# Substitutions in a minibinder against a Rhizobium DUF6894 protein

The target was the DUF6894 domain-containing protein from Rhizobium.

Target sequence: MPRFYFNILSEAGSLDDWEGTELADLDAARIEAVHDARALMSSAVLLGYDIASRSVEIRNETGDILLVLPFSEAVKRVG

Starting binder sequence: MSDKELLKAYIRELESGKATPEEIIAIYKMKLVVLKRMRENLIREAESEGPPEEFIVDVVLFIQHKMDKLAAFVARLLAAQ

Predicted complex (target, then binder):
């Protein structure tokens, strides 16, 4: 099973995923990235921070960037 | 072995499906120790360079999320016993 790496990008730099996750394909990796973004934003809101400007960067084992998902795209704005 | 390499080795062992319940719990505890050490090191490095508060927030959230995902994964492995 391919392994994907989920880095967090911000204006201040990158927090790298050092271990990665085995997932069936890029579609599964995208779902994982959506869940990561939502969990991080949920925790940030509870601490009083808005981190919607970050992105999840998905890379493969050779370091290729496969997708960049802005945190704002992981949620739907109601209203 | 670096902390990053230790975390890789531990997650690979958990993913193998061959660890006993006792081994799963031991690996979980060791990964938590390493993750907490990495958090402290990232914060210390950032503070010495005068970083913005948001970077420290990002580190705290990122490591906590890693620990939460680890706990959920370990719970699934133990439930499958």
């Amino acid at each position: 099973m391919p392994r994907f790496y989920f880095n967090i990008l911000s204006e201040a730099g990158s927090l790298d995923d050092w271990e990665g996750t085995e997932l069936a394909d890029l579609d599964a990796a995208r779902i994982e990235a959506v869940h990561d973004a939502r969990a991080l934003m949920s925790s940030a809101v509870l601490l009083g921070y808005d981190i919607a400007s970050r992105s999840v960067e998905i890379r493969n084992e050779t370091g290729d960037i496969l997708l960049v998902l802005p945190f704002s795209e992981a949620v739907k704005r109601v209203g | 072995m670096s902390d990053k390499e230790l975390l890789k080795a531990y997650i690979r062992e958990l993913e193998s499906g061959k660890a006993t319940p006792e081994e799963i719990i031991a690996i979980y505890k060791m990964k938590l120790v390493v993750l907490k050490r990495m958090r402290e090191n990232l914060i210390r490095e950032a503070e010495s360079e005068g970083p913005p508060e948001e970077f420290i927030v990002d580190v705290v959230l990122f490591i906590q999320h890693k620990m939460d995902k680890l706990a959920a994964f370990v719970a699934r492995l133990l439930a499958a016993q």

All structures and binding outcomes described here were predicted, with no affinity measurements behind them.

## 1. Leu7Arg

Leu7Arg, in the binder's first helix, made the modelled interaction far weaker. The leucine had rested against target Trp18, whereas the arginine mutant could not be placed reliably on the target. A charged group was probably a poor replacement for a compact hydrocarbon beside the indole ring. The starting sequence remained the working design.

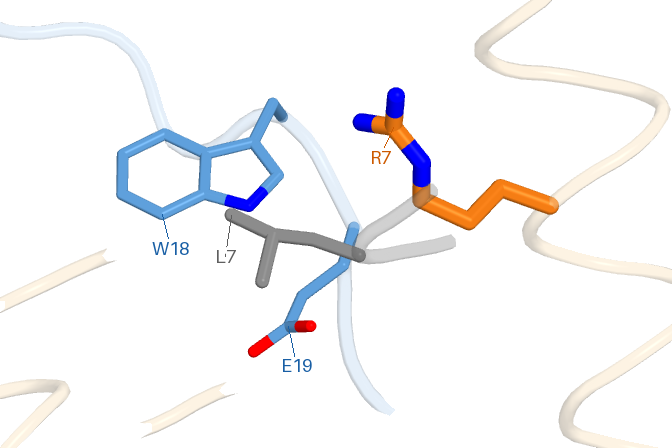
Leu7Arg is laid onto the earlier design's pose, with the old side chain in gray, the new one in orange, and target Trp18 and Glu19 in blue. Only one of the repeated predictions is pictured each time, with dashes for its possible hydrogen bonds; a bond that most other predictions lack is treated as absent in the text.

## 2. His65Arg

With His65Arg in helix 3, predicted binding fell sharply. The histidine had hydrogen-bonded to target Asp36 and lain against both that residue and Leu40. Arginine can pair with aspartate in principle, but no dependable binding geometry emerged, suggesting that this site suited the shorter, flat imidazole. His65 was kept.

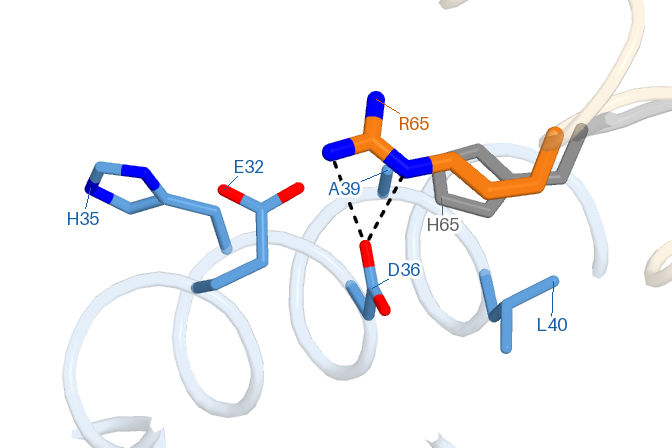
His65Arg is shown with target Glu32, His35, Asp36, Ala39 and Leu40.

## 3. Lys66Thr

The neighbouring substitution, Lys66Thr, greatly weakened the computed interaction and was dropped. Lysine had formed a salt bridge with target Asp17 and leaned on Trp18; threonine, presumably too short, held no consistent contact. The binder shifted, and its Met38, Phe55 and Phe62 parted from target Trp18, Leu15 and Asp16, respectively.

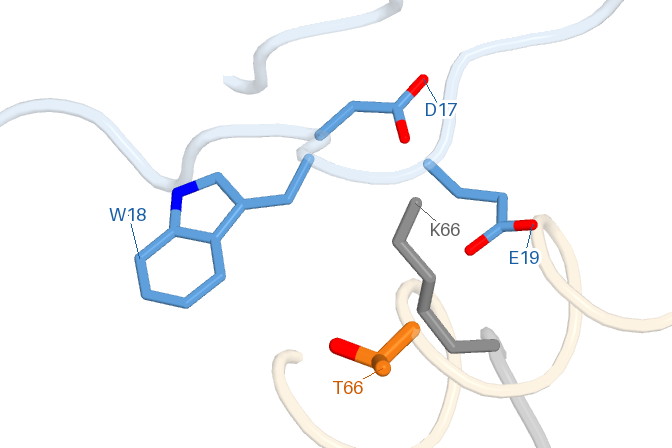
Lys66Thr appears beside target Asp17, Trp18 and Glu19.

## 4. Phe62Asp

Phe62Asp, midway along helix 3, gave a much weaker modelled interaction. The phenyl ring had spanned target Ile8, Leu15, Asp16 and Trp18, of which aspartate retained only Leu15. The binder moved, picking up contacts with target Leu46 and Leu47 but breaking the salt bridge from its own Lys31 to target Glu19. Phenylalanine stayed.

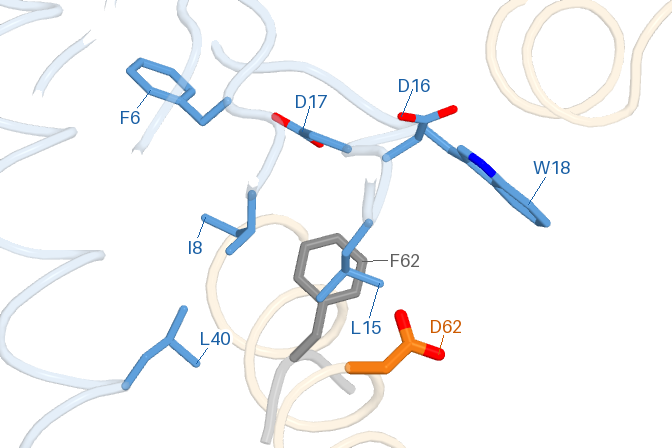
Phe62Asp is drawn among target residues including Ile8, Leu15, Asp16 and Trp18.

## 5. Asp3Glu

Asp3Glu, near the start of helix 1, left the predicted interaction far weaker and was not retained. Neither side chain engaged the target steadily. Binder Leu7 and Phe62 lost touch with target Trp18, while binder Arg12 gained a hydrogen bond to target Tyr5. These indirect changes did not clearly explain so large an effect.

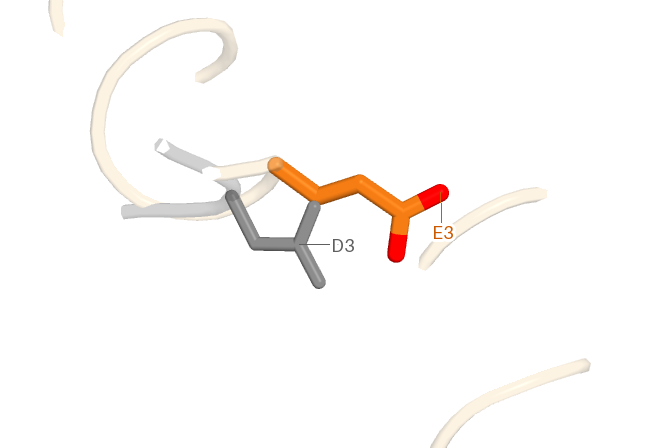
Asp3Glu is shown with no target residue near enough to draw.

## 6. Lys4Tyr

The modelled interaction became much weaker with Lys4Tyr, also in helix 1. Tyrosine preserved the lysine's contact with target Trp18 and added a hydrogen bond to it. However, binder Leu7, Ile11 and Phe55 came away from target Trp18, Glu19 and Ala12, respectively, so accommodating the ring may have spoiled the wider fit. Lys4 remained.

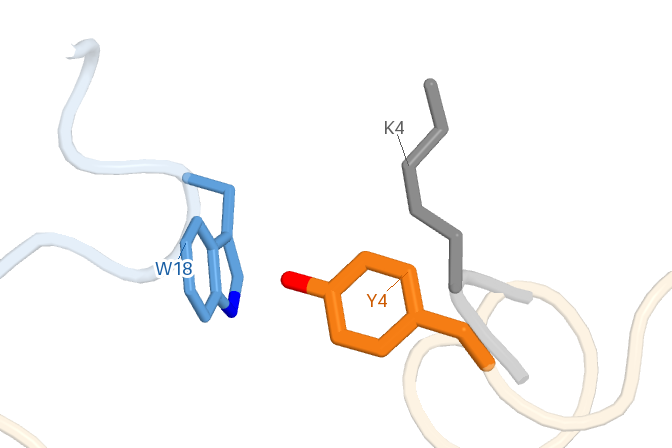
Lys4Tyr is seen beside target Trp18, with the old binder laid onto the new pose.

## 7. Phe62Glu

Phe62Glu in helix 3 weakened predicted binding severely and was set aside. Like aspartate, glutamate kept only target Leu15 from the ring's partners, and the binder shifted, this time making new contacts with target Tyr49. Both acids probably failed by putting negative charge where a large nonpolar surface was needed, close to target Asp16.

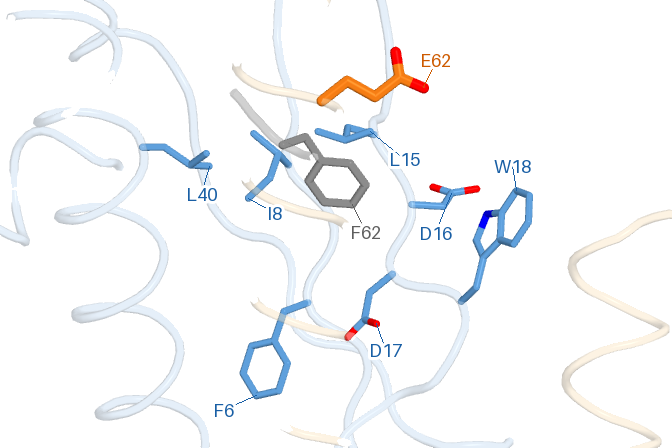
Phe62Glu is pictured with target residues including Ile8, Leu15, Asp16 and Trp18.

## 8. Lys31Arg

In helix 2, Lys31Arg produced a far weaker computed interaction. Arginine maintained the lysine's salt bridge with target Glu19, and binder Lys66 joined in on the same carboxylate. The contacts offered no explanation for the loss, but conserving the charge was evidently not enough. The working design kept lysine.

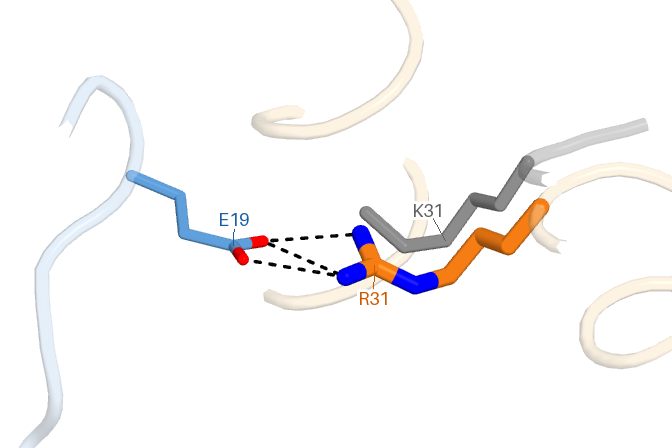
Lys31Arg is shown next to target Glu19.

## 9. Phe55His

Phe55His, early in helix 3, was predicted to bind much more weakly and went no further. Phenylalanine had covered target Ala12 and Leu15; with histidine, the binder's placement became uncertain. The smaller, more polar ring was likely a poor match for these purely aliphatic side chains.

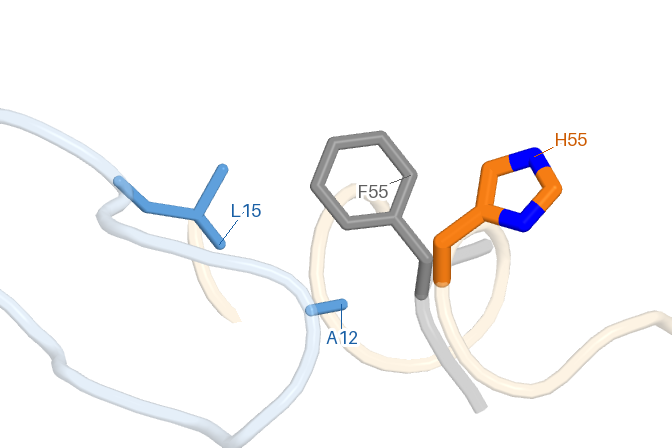
Phe55His appears with target Ala12 and Leu15.

## 10. Val57Met

A large drop in modelled binding strength followed Val57Met in helix 3. Valine had sat against target Tyr49, and the mutant gave no trustworthy complex to inspect. Since methionine is also hydrophobic, the valine's short, branched shape may have been what mattered. Val57 was retained.

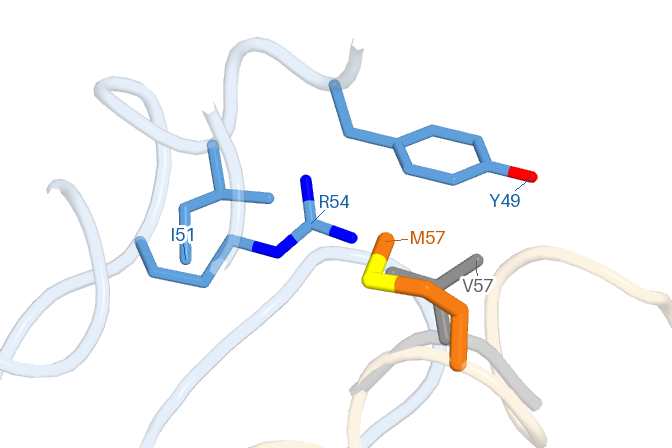
Val57Met is drawn with target Tyr49, Ile51 and Arg54.

## 11. Leu7Lys

Back in helix 1, Leu7Lys made the computed interaction far weaker and was rejected. As with arginine, the binder had no well-defined position once the leucine beside target Trp18 was replaced. Together, these mutants suggested that this position needed nonpolar packing more than a positive charge, despite the nearby target Glu19.

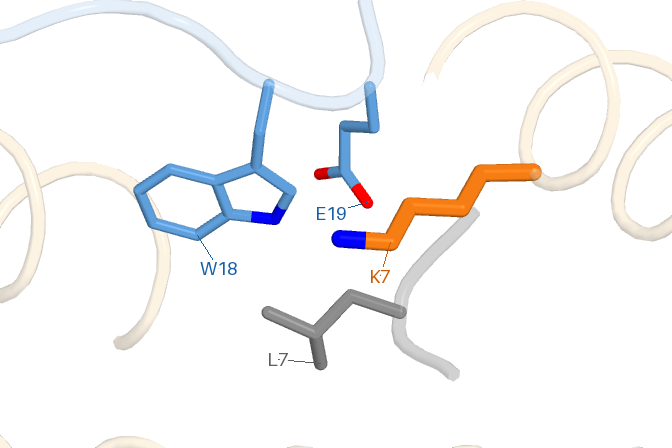
Leu7Lys is laid onto the earlier design's pose beside target Trp18 and Glu19.

## 12. Arg12Met

Arg12Met in helix 1 left the modelled interaction essentially unchanged. Arginine had stood close to the similarly charged target Arg3, which methionine merely grazed. Binder Lys8 meanwhile traded its contact with target Trp18 for a hydrogen bond to target Tyr5. Any relief of repulsion was apparently small or offset, and the working design kept Arg12.

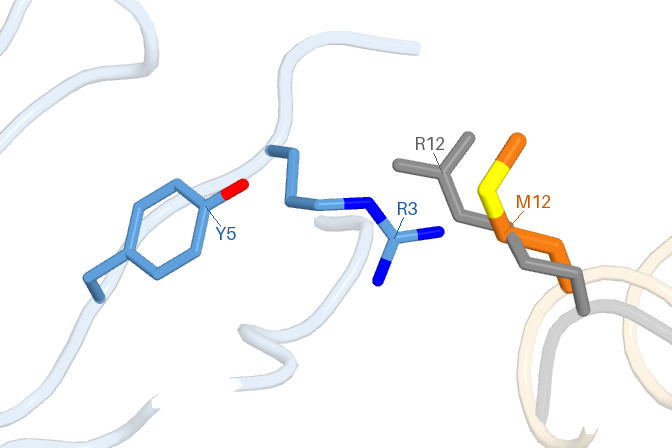
Arg12Met is shown with target Arg3 and Tyr5.

## 13. Ile27Leu

Predicted binding was much weaker for Ile27Leu in helix 2, so isoleucine stayed. Neither isomer made a lasting target contact, yet binder Met38 lost target Trp18 and binder Phe55 lost target Ala12. Altered packing within the binder was one possible cause, though the interface contacts could not establish it.

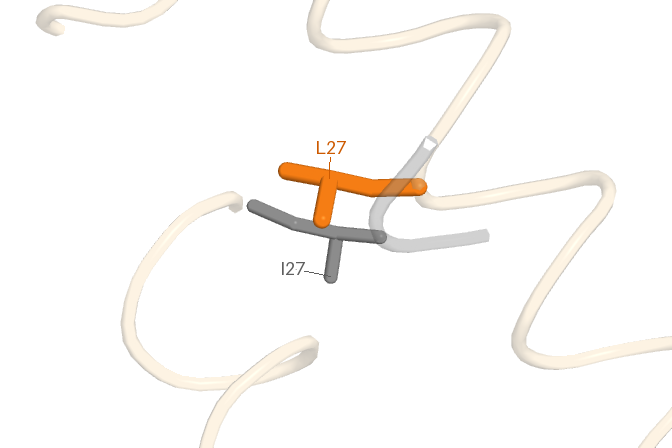
Ile27Leu appears without target residues, none being close enough to draw.

## 14. Val57Arg

Val57Arg in helix 3 greatly weakened the modelled interaction and was discarded. Arginine still lay against target Tyr49 but brought positive charge near target Arg54, and binder Glu53 lost its hydrogen bond to that tyrosine. Repulsion may have contributed, although the failure of neutral methionine pointed to side-chain length as a shared problem.

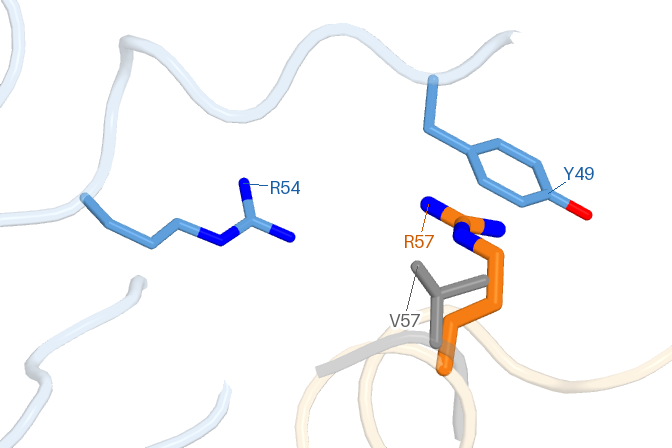
Val57Arg is pictured beside target Tyr49 and Arg54.

## 15. Leu35Glu

With Leu35Glu in helix 2, the computed interaction grew far weaker. Leucine had touched target Trp18; glutamate found no regular partner, and binder Ile63 also lost that ring. A carboxylate probably disrupted the nonpolar surroundings of the tryptophan. The working design was still the starting sequence.

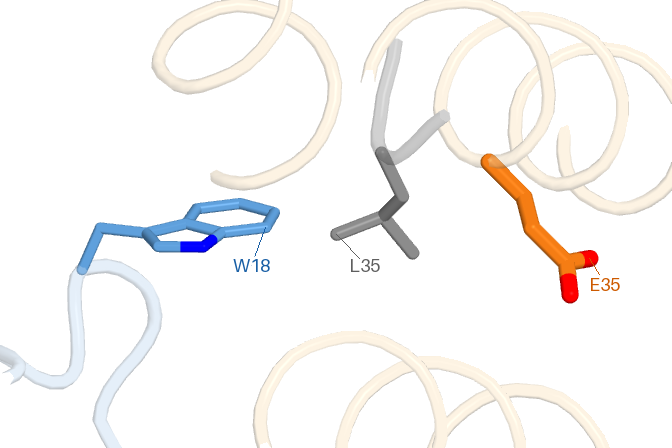
Leu35Glu is shown with target Trp18.

## 16. Met38Arg

Met38Arg, also in helix 2, made the modelled interaction stronger and entered the working design. Arginine preserved the methionine's contact with target Trp18 and added a hydrogen bond to the backbone of target Asp16. It plausibly suited this loop by combining a long stem for packing with a tip that donates hydrogen bonds.

Elsewhere, binder Leu42 met target Leu15 and binder Lys66 gained a salt bridge with target Glu19, while binder Phe62, Ile63 and Lys66 gave up their contacts with the tryptophan.

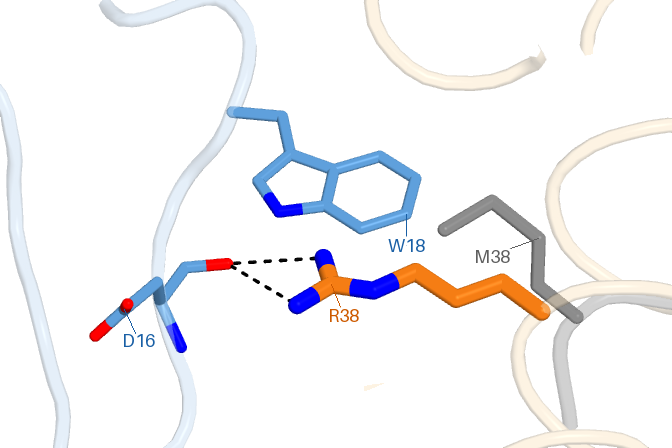
Met38Arg is drawn beside target Asp16 and Trp18.

## 17. Val59Ile

Added to the Met38Arg design, Val59Ile in helix 3 strengthened the predicted interaction and was carried forward. Both side chains rested on target Leu15, but binder Pro52, Phe55 and Leu61 now also reached target Ala12, Gly13 and Leu47, respectively. Binder Lys8 lost a contact with target Glu19. The extra carbon may have seated the helix more snugly while preserving the branched shape.

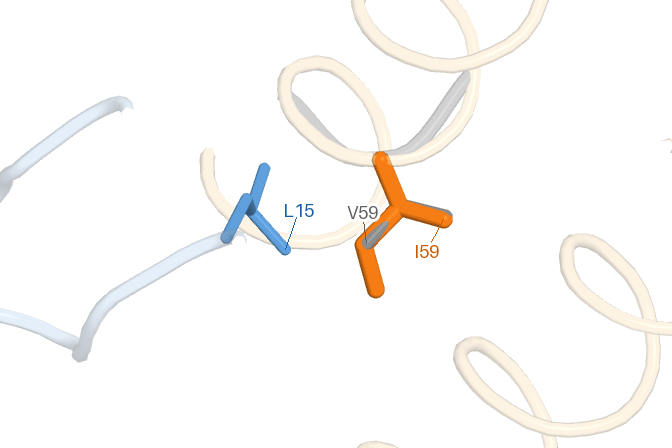
Val59Ile appears next to target Leu15.

## 18. Glu15Lys

Glu15Lys in helix 1 gave a weaker modelled interaction than the doubly substituted working design and was not kept. Glutamate had formed a salt bridge with target Arg3 while lying against the like-charged target Glu22. Lysine engaged neither, and binder Lys8 and Ile11 slipped from target Trp18 and Glu19, respectively. The salt bridge seemed to be worth more than avoiding the neighbouring acid.

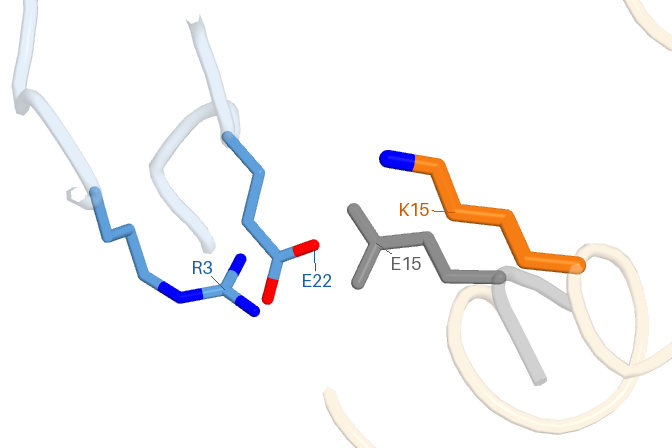
Glu15Lys is shown with target Arg3 and Glu22.

## The final design and what the predictions favored

The best design carried Met38Arg and Val59Ile, and its modelled interaction was far stronger than that of the starting binder.

Final binder sequence: MSDKELLKAYIRELESGKATPEEIIAIYKMKLVVLKRRRENLIREAESEGPPEEFIVDIVLFIQHKMDKLAAFVARLLAAQ

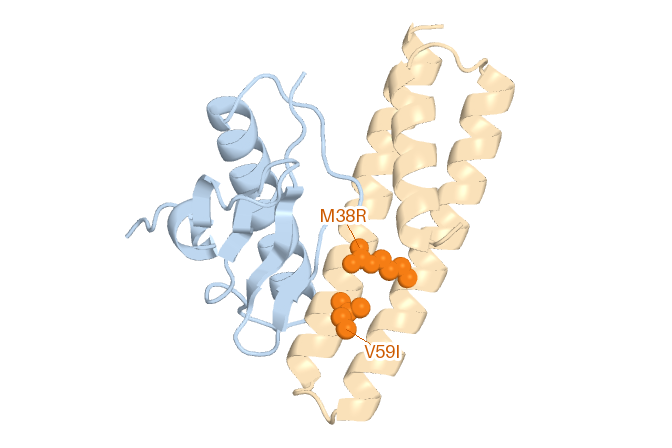
The whole final complex is shown with the target in pale blue, the binder in pale orange, and side chains that differ from the start as orange spheres.

The predictions favored nonpolar cover for target Leu15 and Trp18. On the binder, that meant phenyl rings at 55 and 62 and isoleucine at 59 around the former, with leucines at 7 and 35 and Lys4 against the latter. Arg38 suited the same loop by pairing packing with a backbone hydrogen bond. Compact side chains were preferred at binder Val57, facing target Tyr49, and binder His65, facing target Asp36 and Leu40.

Around this core, the favored design matched charges: binder Lys31 with target Glu19, binder Lys66 with target Asp17 and Glu19, and binder Glu15 with target Arg3. Salt bridges from binder Asp58 to target Arg54, and from binder Lys69 to target Glu32 and Asp36, were present but untested.

The predictions disfavored positive charge at binder position 7, acids at 35 or 62, a polar ring at 55, longer side chains at 57 or 65, a short one at 66, and charge reversal at 15. Even the conservative exchanges at 3, 27 and 31 were costly, so neither chemical similarity nor a lack of direct target contact made a substitution safe in these models.